User: The target is a DUF2490 domain-containing protein from Marinicaulis flavus.

Target sequence: MRLEQRGRIKIFMQSFFAIRVRFFGFCACALAGFMIAAPAQAAEHDAQVWTTAAAKLRLDEDWALNLEAQGRFGDDVQRLNETQFKASVLRRVGPGLKIGAGYGHMIKNRAGGPDRHENRIWQELAWKPETGIKTSLSFRTRVEQRIIAGDTGWRVRSRLKATRPLGEGASLYAYGSEEAFFFLNDADWGARSGFDQSRIGAGLGWRFSQMASLEAGYLNRFKPAPDTEDKMNHIIALTVVLRP

Starting minibinder: MDDEEREDRIEELVAELVRLQFRLNALARQRRAGGGGDEDIEAELRAVQRAYLRVLAEVARTA

Predicted starting complex, target first:
């Protein structure tokens, strides 16, 4: 190979790796930072698996119905600690912009006590801007009313998710996400105004059909608790999304 | 701004979001260690919350 041709190949590979390394570098640094910092924190650590099945139904050009069921296995993945069922309706109100409302029921299975039941209602803003680049962005903000034993906690949560195909036209993609949660009030069941929870995750996805995808990744959840020990959850998140 | 510059800027901003989340976690732990009621910690929590929302808006604007 001539020196000039070797130089062009080296520059191309350096540029290709630089683009990949920066995206994966962010995901790897975020995960490494959590893994290094998490053992140094005085918090209760738990390994979990979260399994999610979601259906995203486009009813027409303006309306969508989202259904979700989730199981959370905690106590080092030995117990089904929580189940959630959610339904929401979303309306398109602009390019890539939807507003909506939803309802969910959550059952927390407590060791040594009765299950805790929650009814949750939320208002949602969802935005998928047209970026024109390989990375897709998905924003979601919800204002939630969490109703447990007749008392209501009002919570705002905002999530950003980024996805990037692993090759031109590839069905395999990488994703990263972050979400922060803030309560607006105190509630008898344990809600406390202010910072409630943070989540940071990264993983891989596979669009194995035009109507279905599978995601698998790591999710870190930090949940401070003013009345009990802070919690740090290390989660393997498994998700199937159907878009019939 | 060209596509490469825009992607670089988005990566910088998302890294800042993650740093702010780390700071929220650290401040929440510091508040717990002090038993709560420290107005300086509460003020810093509010400031970091505002900074988080500002950076999130900047990601949206850059997208």
């Amino acid at each position: 190979m001539r020196l000039e041709q070797r130089g062009r190949i080296k520059i191309f590979m350096q540029s290709f790796f630089a683009i990949r390394v920066r995206f994966f570098g962010f995901c790897a640094c975020a995960l490494a930072g959590f893994m290094i910092a998490a053992p140094a924190q005085a918090a209760e650590h738990d390994a979990q698996v979260w399994t999610t099945a979601a259906a995203k139904l486009r009813l027409d050009e303006d309306w969508a119905l989202n259904l979700e069921a989730q199981g959370r296995f905690g106590d080092d993945v030995q117990r089904l600690n929580e189940t959630q069922f959610k339904a929401s309706v979303l309306r398109r109100v602009g390019p890539g912009l939807k507003i909506g409302a939803g309802y969910g029921h959550m059952i927390k299975n407590r060791a040594g006590g009765p299950d805790r039941h929650e009814n949750r209602i939320w208002q949602e803003l969802a935005w998928k801007p047209e970026t024109g680049i390989k990375t897709s962005l998905s924003f979601r903000t919800r204002v939630e009313q969490r109703i447990i034993a007749g008392d209501t906690g009002w919570r705002v949560r905002s999530r950003l998710k980024a996805t990037r195909p692993l090759g031109e036209g590839a069905s395999l993609y990488a994703y990263g996400s972050e979400e922060a949660f803030f309560f607006l009030n105190d509630a008898d069941w344990g809600a406390r105004s202010g910072f409630d929870q943070s989540r940071i995750g990264a993983g891989l996805g596979w669009r194995f059909s035009q109507m279905a995808s599978l995601e698998a990744g790591y999710l870190n959840r930090f949940k401070p608790a003013p009345d009990t020990e802070d919690k740090m959850n290390h989660i393997i998140a498994l998700t199937v999304v159907l878009r019939p | 701004m060209d596509d490469e510059e825009r992607e670089d800027r988005i990566e910088e901003l998302v890294a800042e979001l993650v740093r702010l989340q780390f700071r929220l976690n650290a401040l929440a732990r510091q508040r717990r260690a002090g038993g709560g009621g420290d107005e300086d910690i509460e003020a810093e929590l509010r400031a970091v919350q505002r900074a988080y929302l500002r950076v999130l808006a900047e990601v949206a604007r850059t997208a």

Reply: The structures and binding effects here are estimates from a structure prediction model, presumably reasonable but not measured.

User: How does E4N in the binder look for binding?

Reply: Unremarkable, with predicted binding about the same. It removes a negative charge from helix 1, but neither version settles into a reliable pose, so there are no contacts to interpret. The starting design stays.

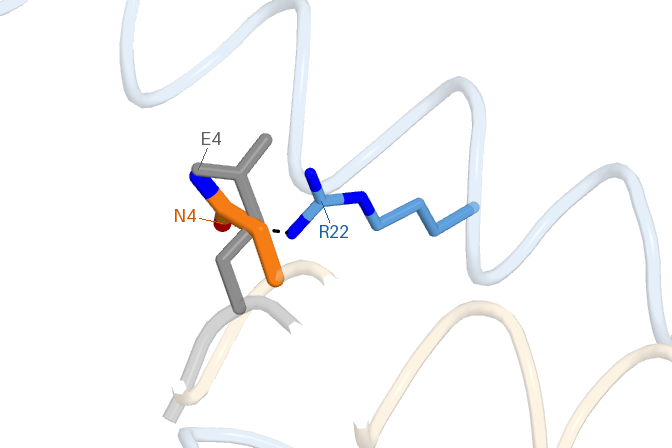
E4N near target R22, with the old side chain gray, the new one orange and target residues blue. The close-ups each come from a single predicted structure, whose polar contacts are dashed; the text follows the consensus of the predictions, so the two can differ.

User: If L24I were the only difference from the start, would binding remain the same?

Reply: No, it is predicted to decrease. Isoleucine moves the side-chain branch closer to the backbone of helix 1, which helices tend to tolerate less well. With both poses uncertain, contacts cannot explain the drop. L24 stays.

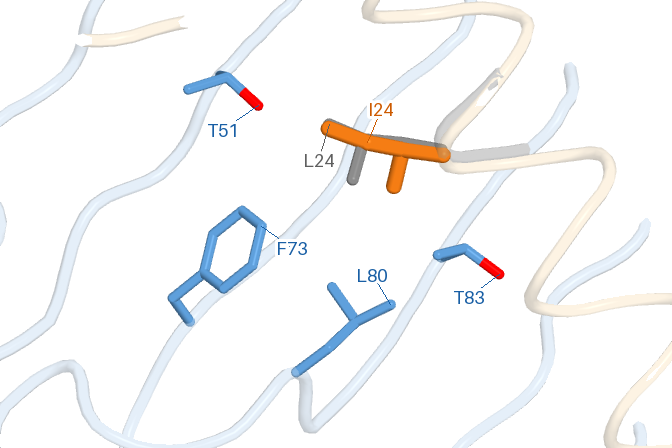
L24I with target T51, F73, L80 and T83, the old binder laid onto the new pose.

User: Will the target be bound less tightly after L24M?

Reply: No, more tightly, according to the model. A credible pose now appears, with M24 resting against target F182 and F195. Methionine is unbranched and flexible, so it may fit these rings in a way that leucine and isoleucine cannot. This candidate becomes the best design so far.

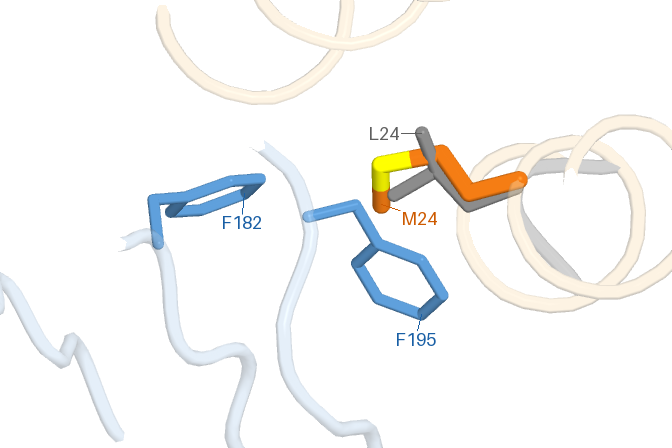
L24M with target F182 and F195.

User: How does Y52F look on top of that?

Reply: Very poor; predicted binding deteriorates sharply. Y52, in helix 2, hydrogen-bonds to target E178 and lies against E178, A180 and F182. Phenylalanine lacks only the hydroxyl, yet the pose becomes unreliable, suggesting that this polar group helps anchor the binder. Y52 is kept.

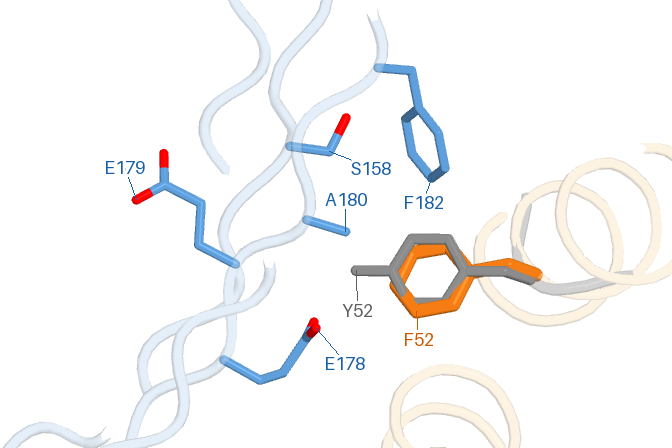
Y52F laid onto the earlier pose, with target S158, E178, A180 and F182.

User: With Y52Q as the only change, would binding remain the same?

Reply: No, it is expected to fall steeply, again without a dependable pose. Glutamine can form hydrogen bonds but is shorter and has no ring. Together, these two candidates suggest that the site needs both tyrosine's ring and its hydroxyl, so Y52 stays.

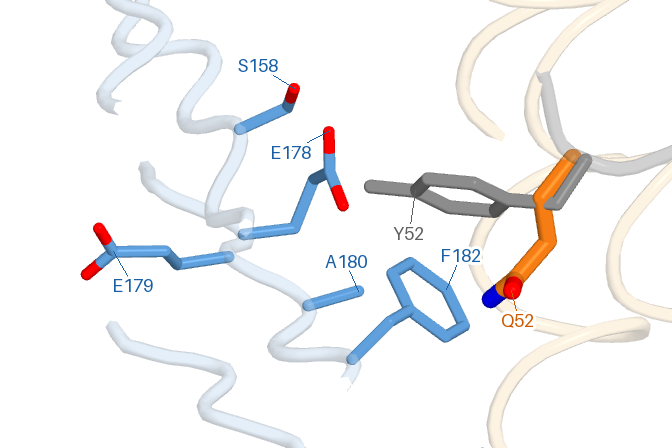
Y52Q laid onto the earlier pose, with target S158, E178, A180 and F182.

User: Will the target be bound less tightly after E11D?

Reply: No, the prediction is tighter binding. In helix 1, E11 only grazes target V21, whereas D11 forms a salt bridge with target R164. The shorter acid seems to place its charge better. Binder D8 also meets target R22, while binder Y52 loses touch with target F182. E11D is carried forward.

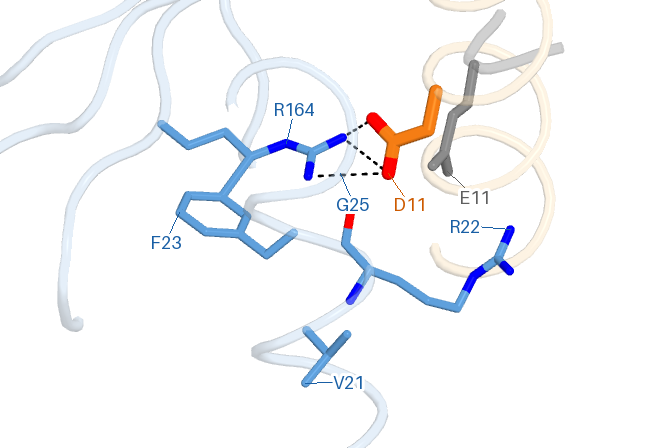
E11D with target V21, R22 and R164.

User: How does A63F look?

Reply: Poor, with a large predicted loss. At the binder's C-terminus, A63 touches target P129. Phenylalanine also reaches target T131 and L137, and binder R32 picks up target E229. These added contacts don't explain the loss, though the ring may be too bulky here. A63 stays.

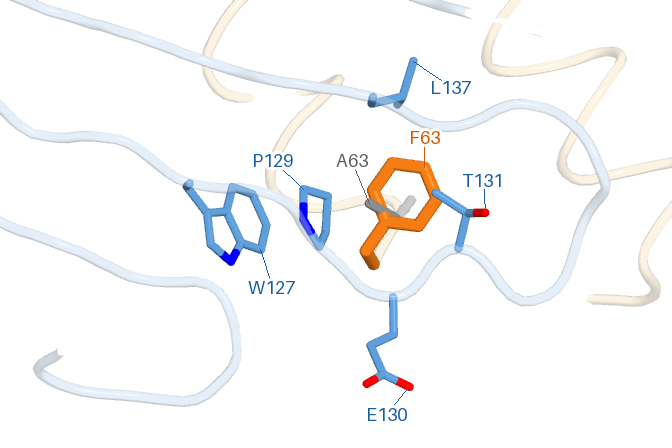
A63F with target P129, T131 and L137.

User: If V18A were the only difference from the best design so far, would binding hold steady?

Reply: No, it would decrease in the model. V18, in helix 1, makes a hydrophobic contact with target I200. Alanine gives that up, and although its backbone hydrogen-bonds to target E178, binder Y52 loses its hold on that glutamate. Valine's bulk probably helps seat the binder, and it is retained.

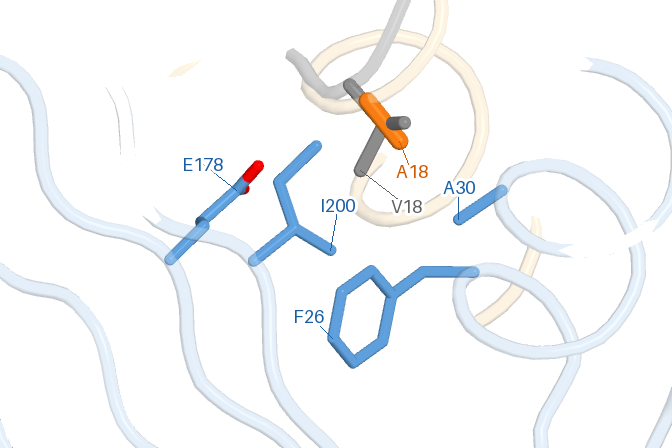
V18A with target E178 and I200.

User: Will N25Q loosen binding?

Reply: No, it is predicted to tighten it. N25, in helix 1, hydrogen-bonds to target S198 and touches target F222. Glutamine keeps both and fits more closely against S198. Binder Q21 gains a hydrogen bond to target E178 and binder A28 meets F222, though binder D8 leaves target R22. The extra methylene may let the helix sit better. This is now the best design so far.

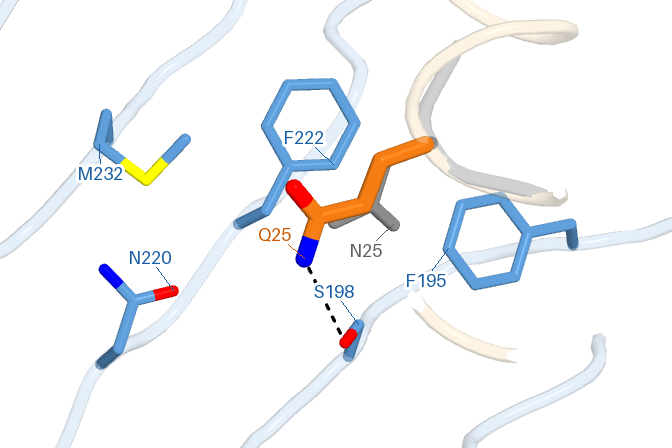
N25Q with target S198 and F222.

User: How does R29P look for binding?

Reply: Poor; computed binding deteriorates greatly. Both residues touch target F222, and binder R32 gains a salt bridge to target D230, but binder A28 comes away from F222. Proline lacks the backbone NH that a helix relies on, so it probably distorts this part of helix 1. R29 stays.

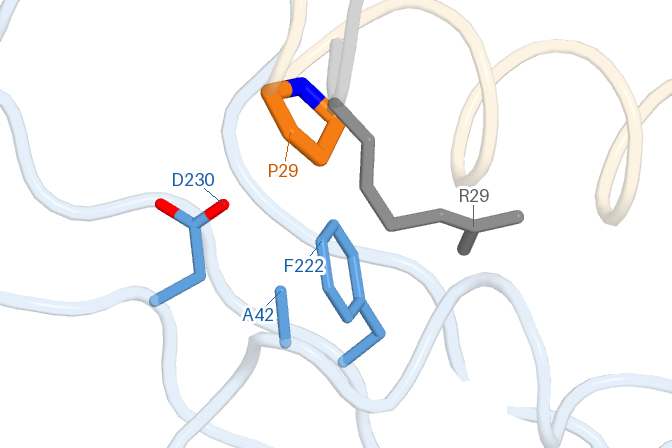
R29P with target F222 and D230.

User: Would binding remain the same with Q21I alone?

Reply: No, a decrease is expected. Q21, in helix 1, hydrogen-bonds to target E178, S198 and the backbone of E179, while touching I200. Isoleucine leans on E178 and I200 but has no polar group, which likely leaves those partners unsatisfied. Q21 is kept.

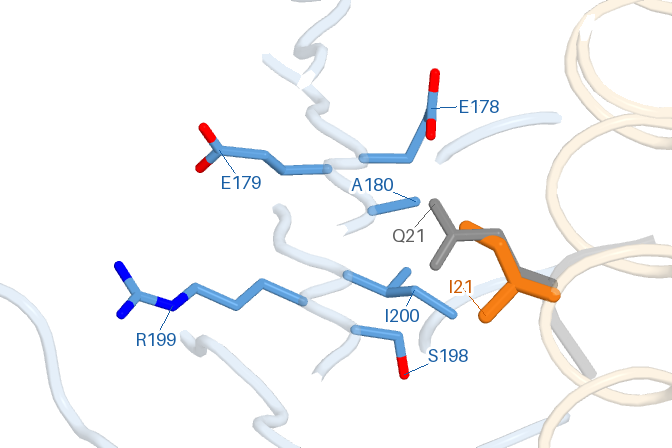
Q21I with target E178, E179, S198 and I200.

User: Will the target be bound less tightly after Q25F?

Reply: Yes, less tightly in the prediction. The binder adopts a different pose, with F25 against target A69, Q70, T83 and Q84 instead of S198 and F222. A large ring that cannot hydrogen-bond to S198 seems unsuited to the original site. Q25 stays.

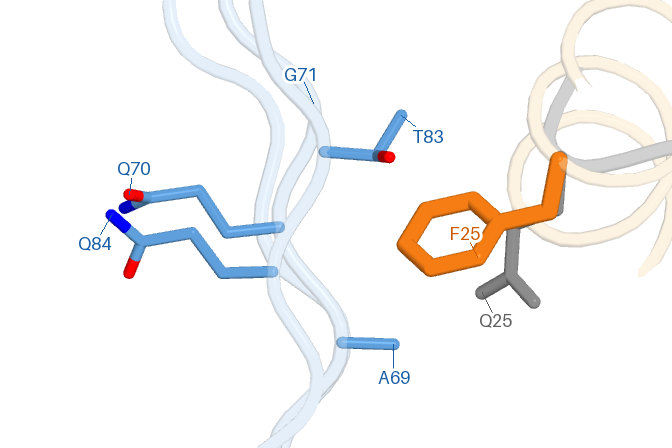
Q25F with target A69, Q70, T83 and Q84, the old binder laid onto the new pose.

User: How does L56K look?

Reply: Promising: predicted binding improves. L56, in helix 2, rests on target F139. Lysine's long carbon chain preserves that contact, while its charged tip forms a salt bridge with target E178 and hydrogen bonds to the side chain and backbone of target S158. Binder Y52 also bonds to that backbone and binder R32 reaches target T228, though binder I10 leaves target L137. Lysine appears to suit both the oily and polar parts of this site, and is carried forward.

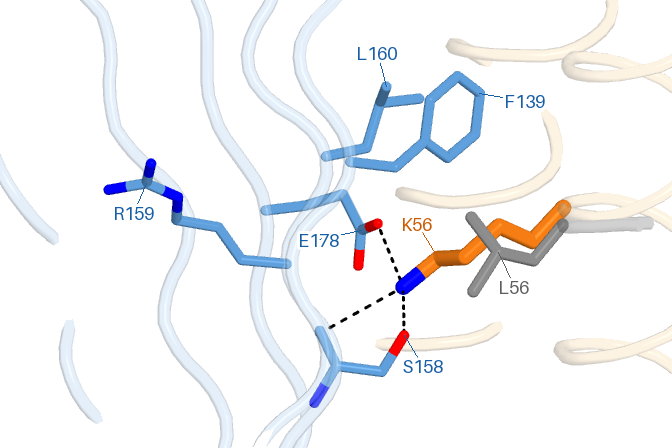
L56K with target F139, S158 and E178.

User: If E39P were the only change, would binding remain the same?

Reply: Yes, about the same in the model. Neither residue has a lasting contact with the target. Position 39 lies near the start of helix 2, where proline is usually easier to accommodate. With no gain, E39 stays.

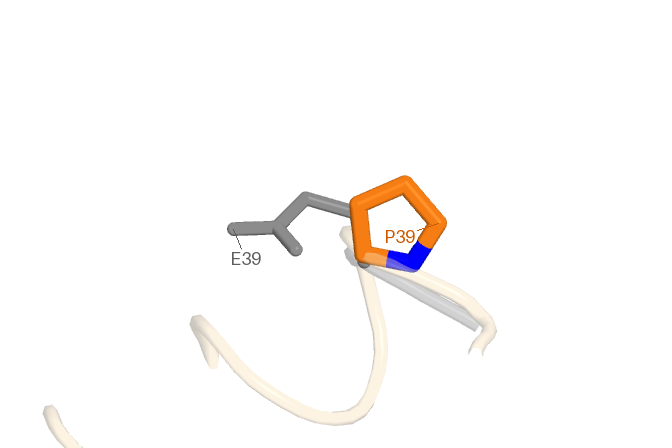
E39P, with no target residue close enough to be drawn.

User: Will Q49Y weaken binding?

Reply: Yes, weaker binding is predicted. Q49, in helix 2, touches target F182. Tyrosine keeps that, and adds packing on target A180 and a hydrogen bond to its backbone. However, binder V18 loses target I200, so the larger ring may shift the binder at the expense of helix 1. Q49 is retained.

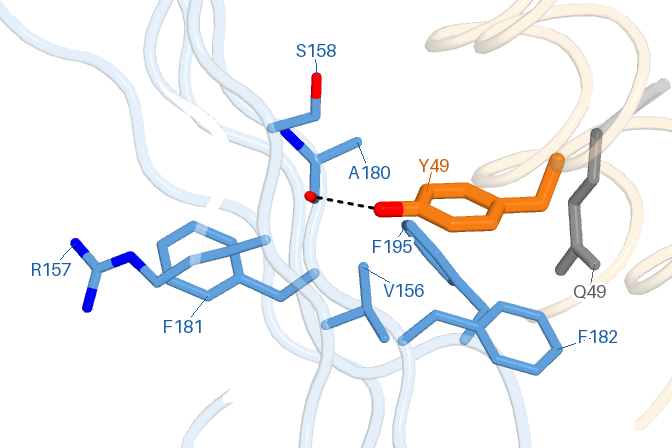
Q49Y with target A180 and F182.

User: How does Q25K look?

Reply: Very poor; expected binding drops a long way. Lysine still lies against target S198 and F222, but the hydrogen bond to S198 disappears, as does binder V18's contact with target I200. Among the residues tried here, a neutral amide of glutamine's length seems the best fit, and Q25 stays.

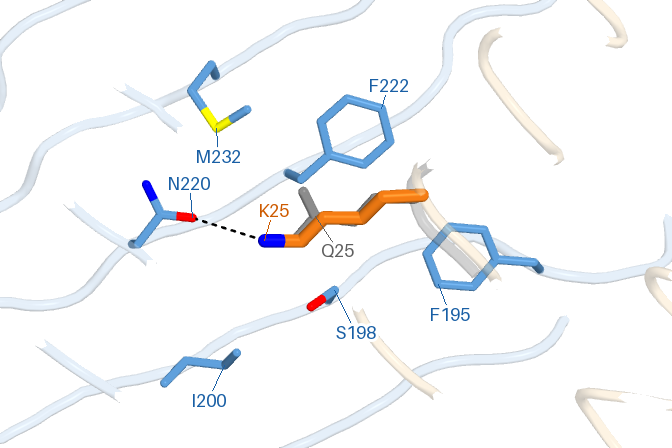
Q25K with target S198, I200 and F222.

User: With E7Q as the only difference, would binding stay the same?

Reply: Yes, it is predicted to change little. E7, in helix 1, touches target I133, hydrogen-bonds to T135 and the backbone of K134 and T135, and forms a salt bridge with R164. Glutamine keeps only the I133 contact and the T135 side-chain bond. Binder I10 regains target L137, while binder R32 loses target T228. The charge appears dispensable, but without an improvement E7 stays.

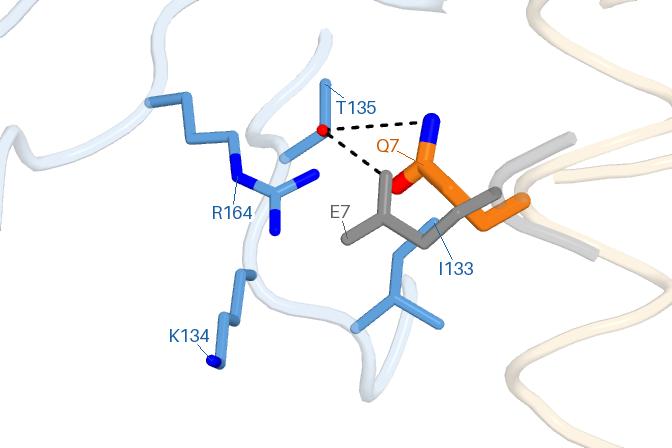
E7Q with target I133, K134, T135 and R164.

User: Will the target be bound less tightly after F22Y?

Reply: No, about equally tightly in the prediction. In helix 1, either ring sits against target I200, and tyrosine also brushes target G33. Its hydroxyl finds no hydrogen-bond partner on the target, which may be why little changes. F22 stays.

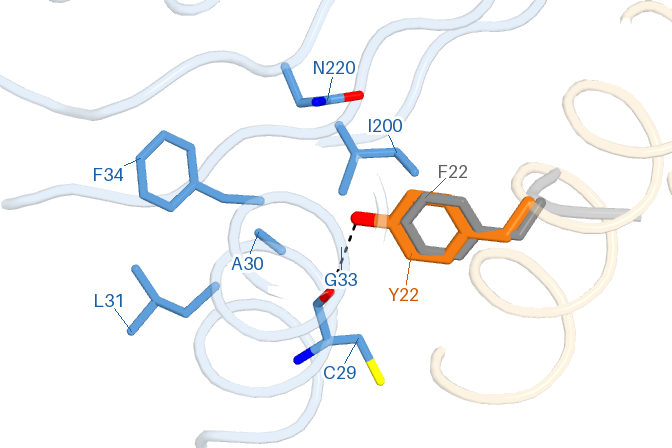
F22Y with target G33 and I200.

User: Which design is best overall, and what does this target want from a binder?

Reply: The best carries E11D, L24M, N25Q and L56K. It has a confidently modelled interface and far better predicted binding than the start.

Final sequence: MDDEEREDRIDELVAELVRLQFRMQALARQRRAGGGGDEDIEAELRAVQRAYLRVKAEVARTA

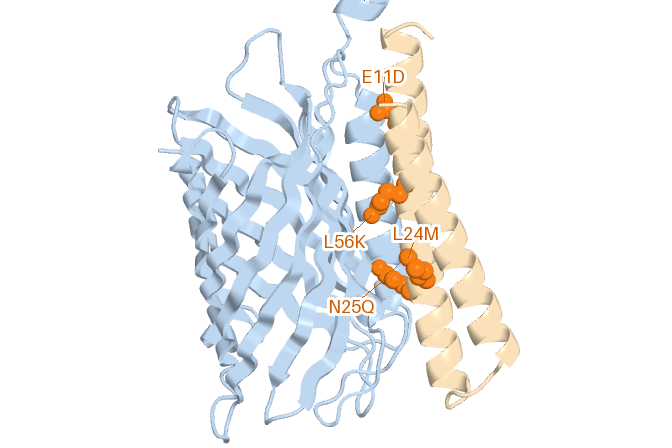
The final complex, with the target pale blue, the binder pale orange and the side chains that differ from the start as orange spheres.

The predictions favor a polar core around target E178, S158 and S198. On the binder, that means glutamines at 21 and 25, tyrosine at 52, and lysine at 56, which also lies against target F139.

Around this core they favor hydrophobic contacts: methionine at 24 against target F182 and F195, and valine at 18 and either phenylalanine or tyrosine at 22 against target I200. Aspartate is preferred to glutamate at 11, although its salt bridge does not persist in the final model, where binder E7 pairs with target R164. Positions 4, 7 and 39 tolerate the substitutions tried.

The predictions argue against removing the hydrogen-bonding groups at 21, 25 or 52, placing a positive charge at 25, shrinking V18, using isoleucine at 24, or putting proline at 29. They also disfavor aromatic rings at 49 and 63, where extra contacts come with weaker predicted binding.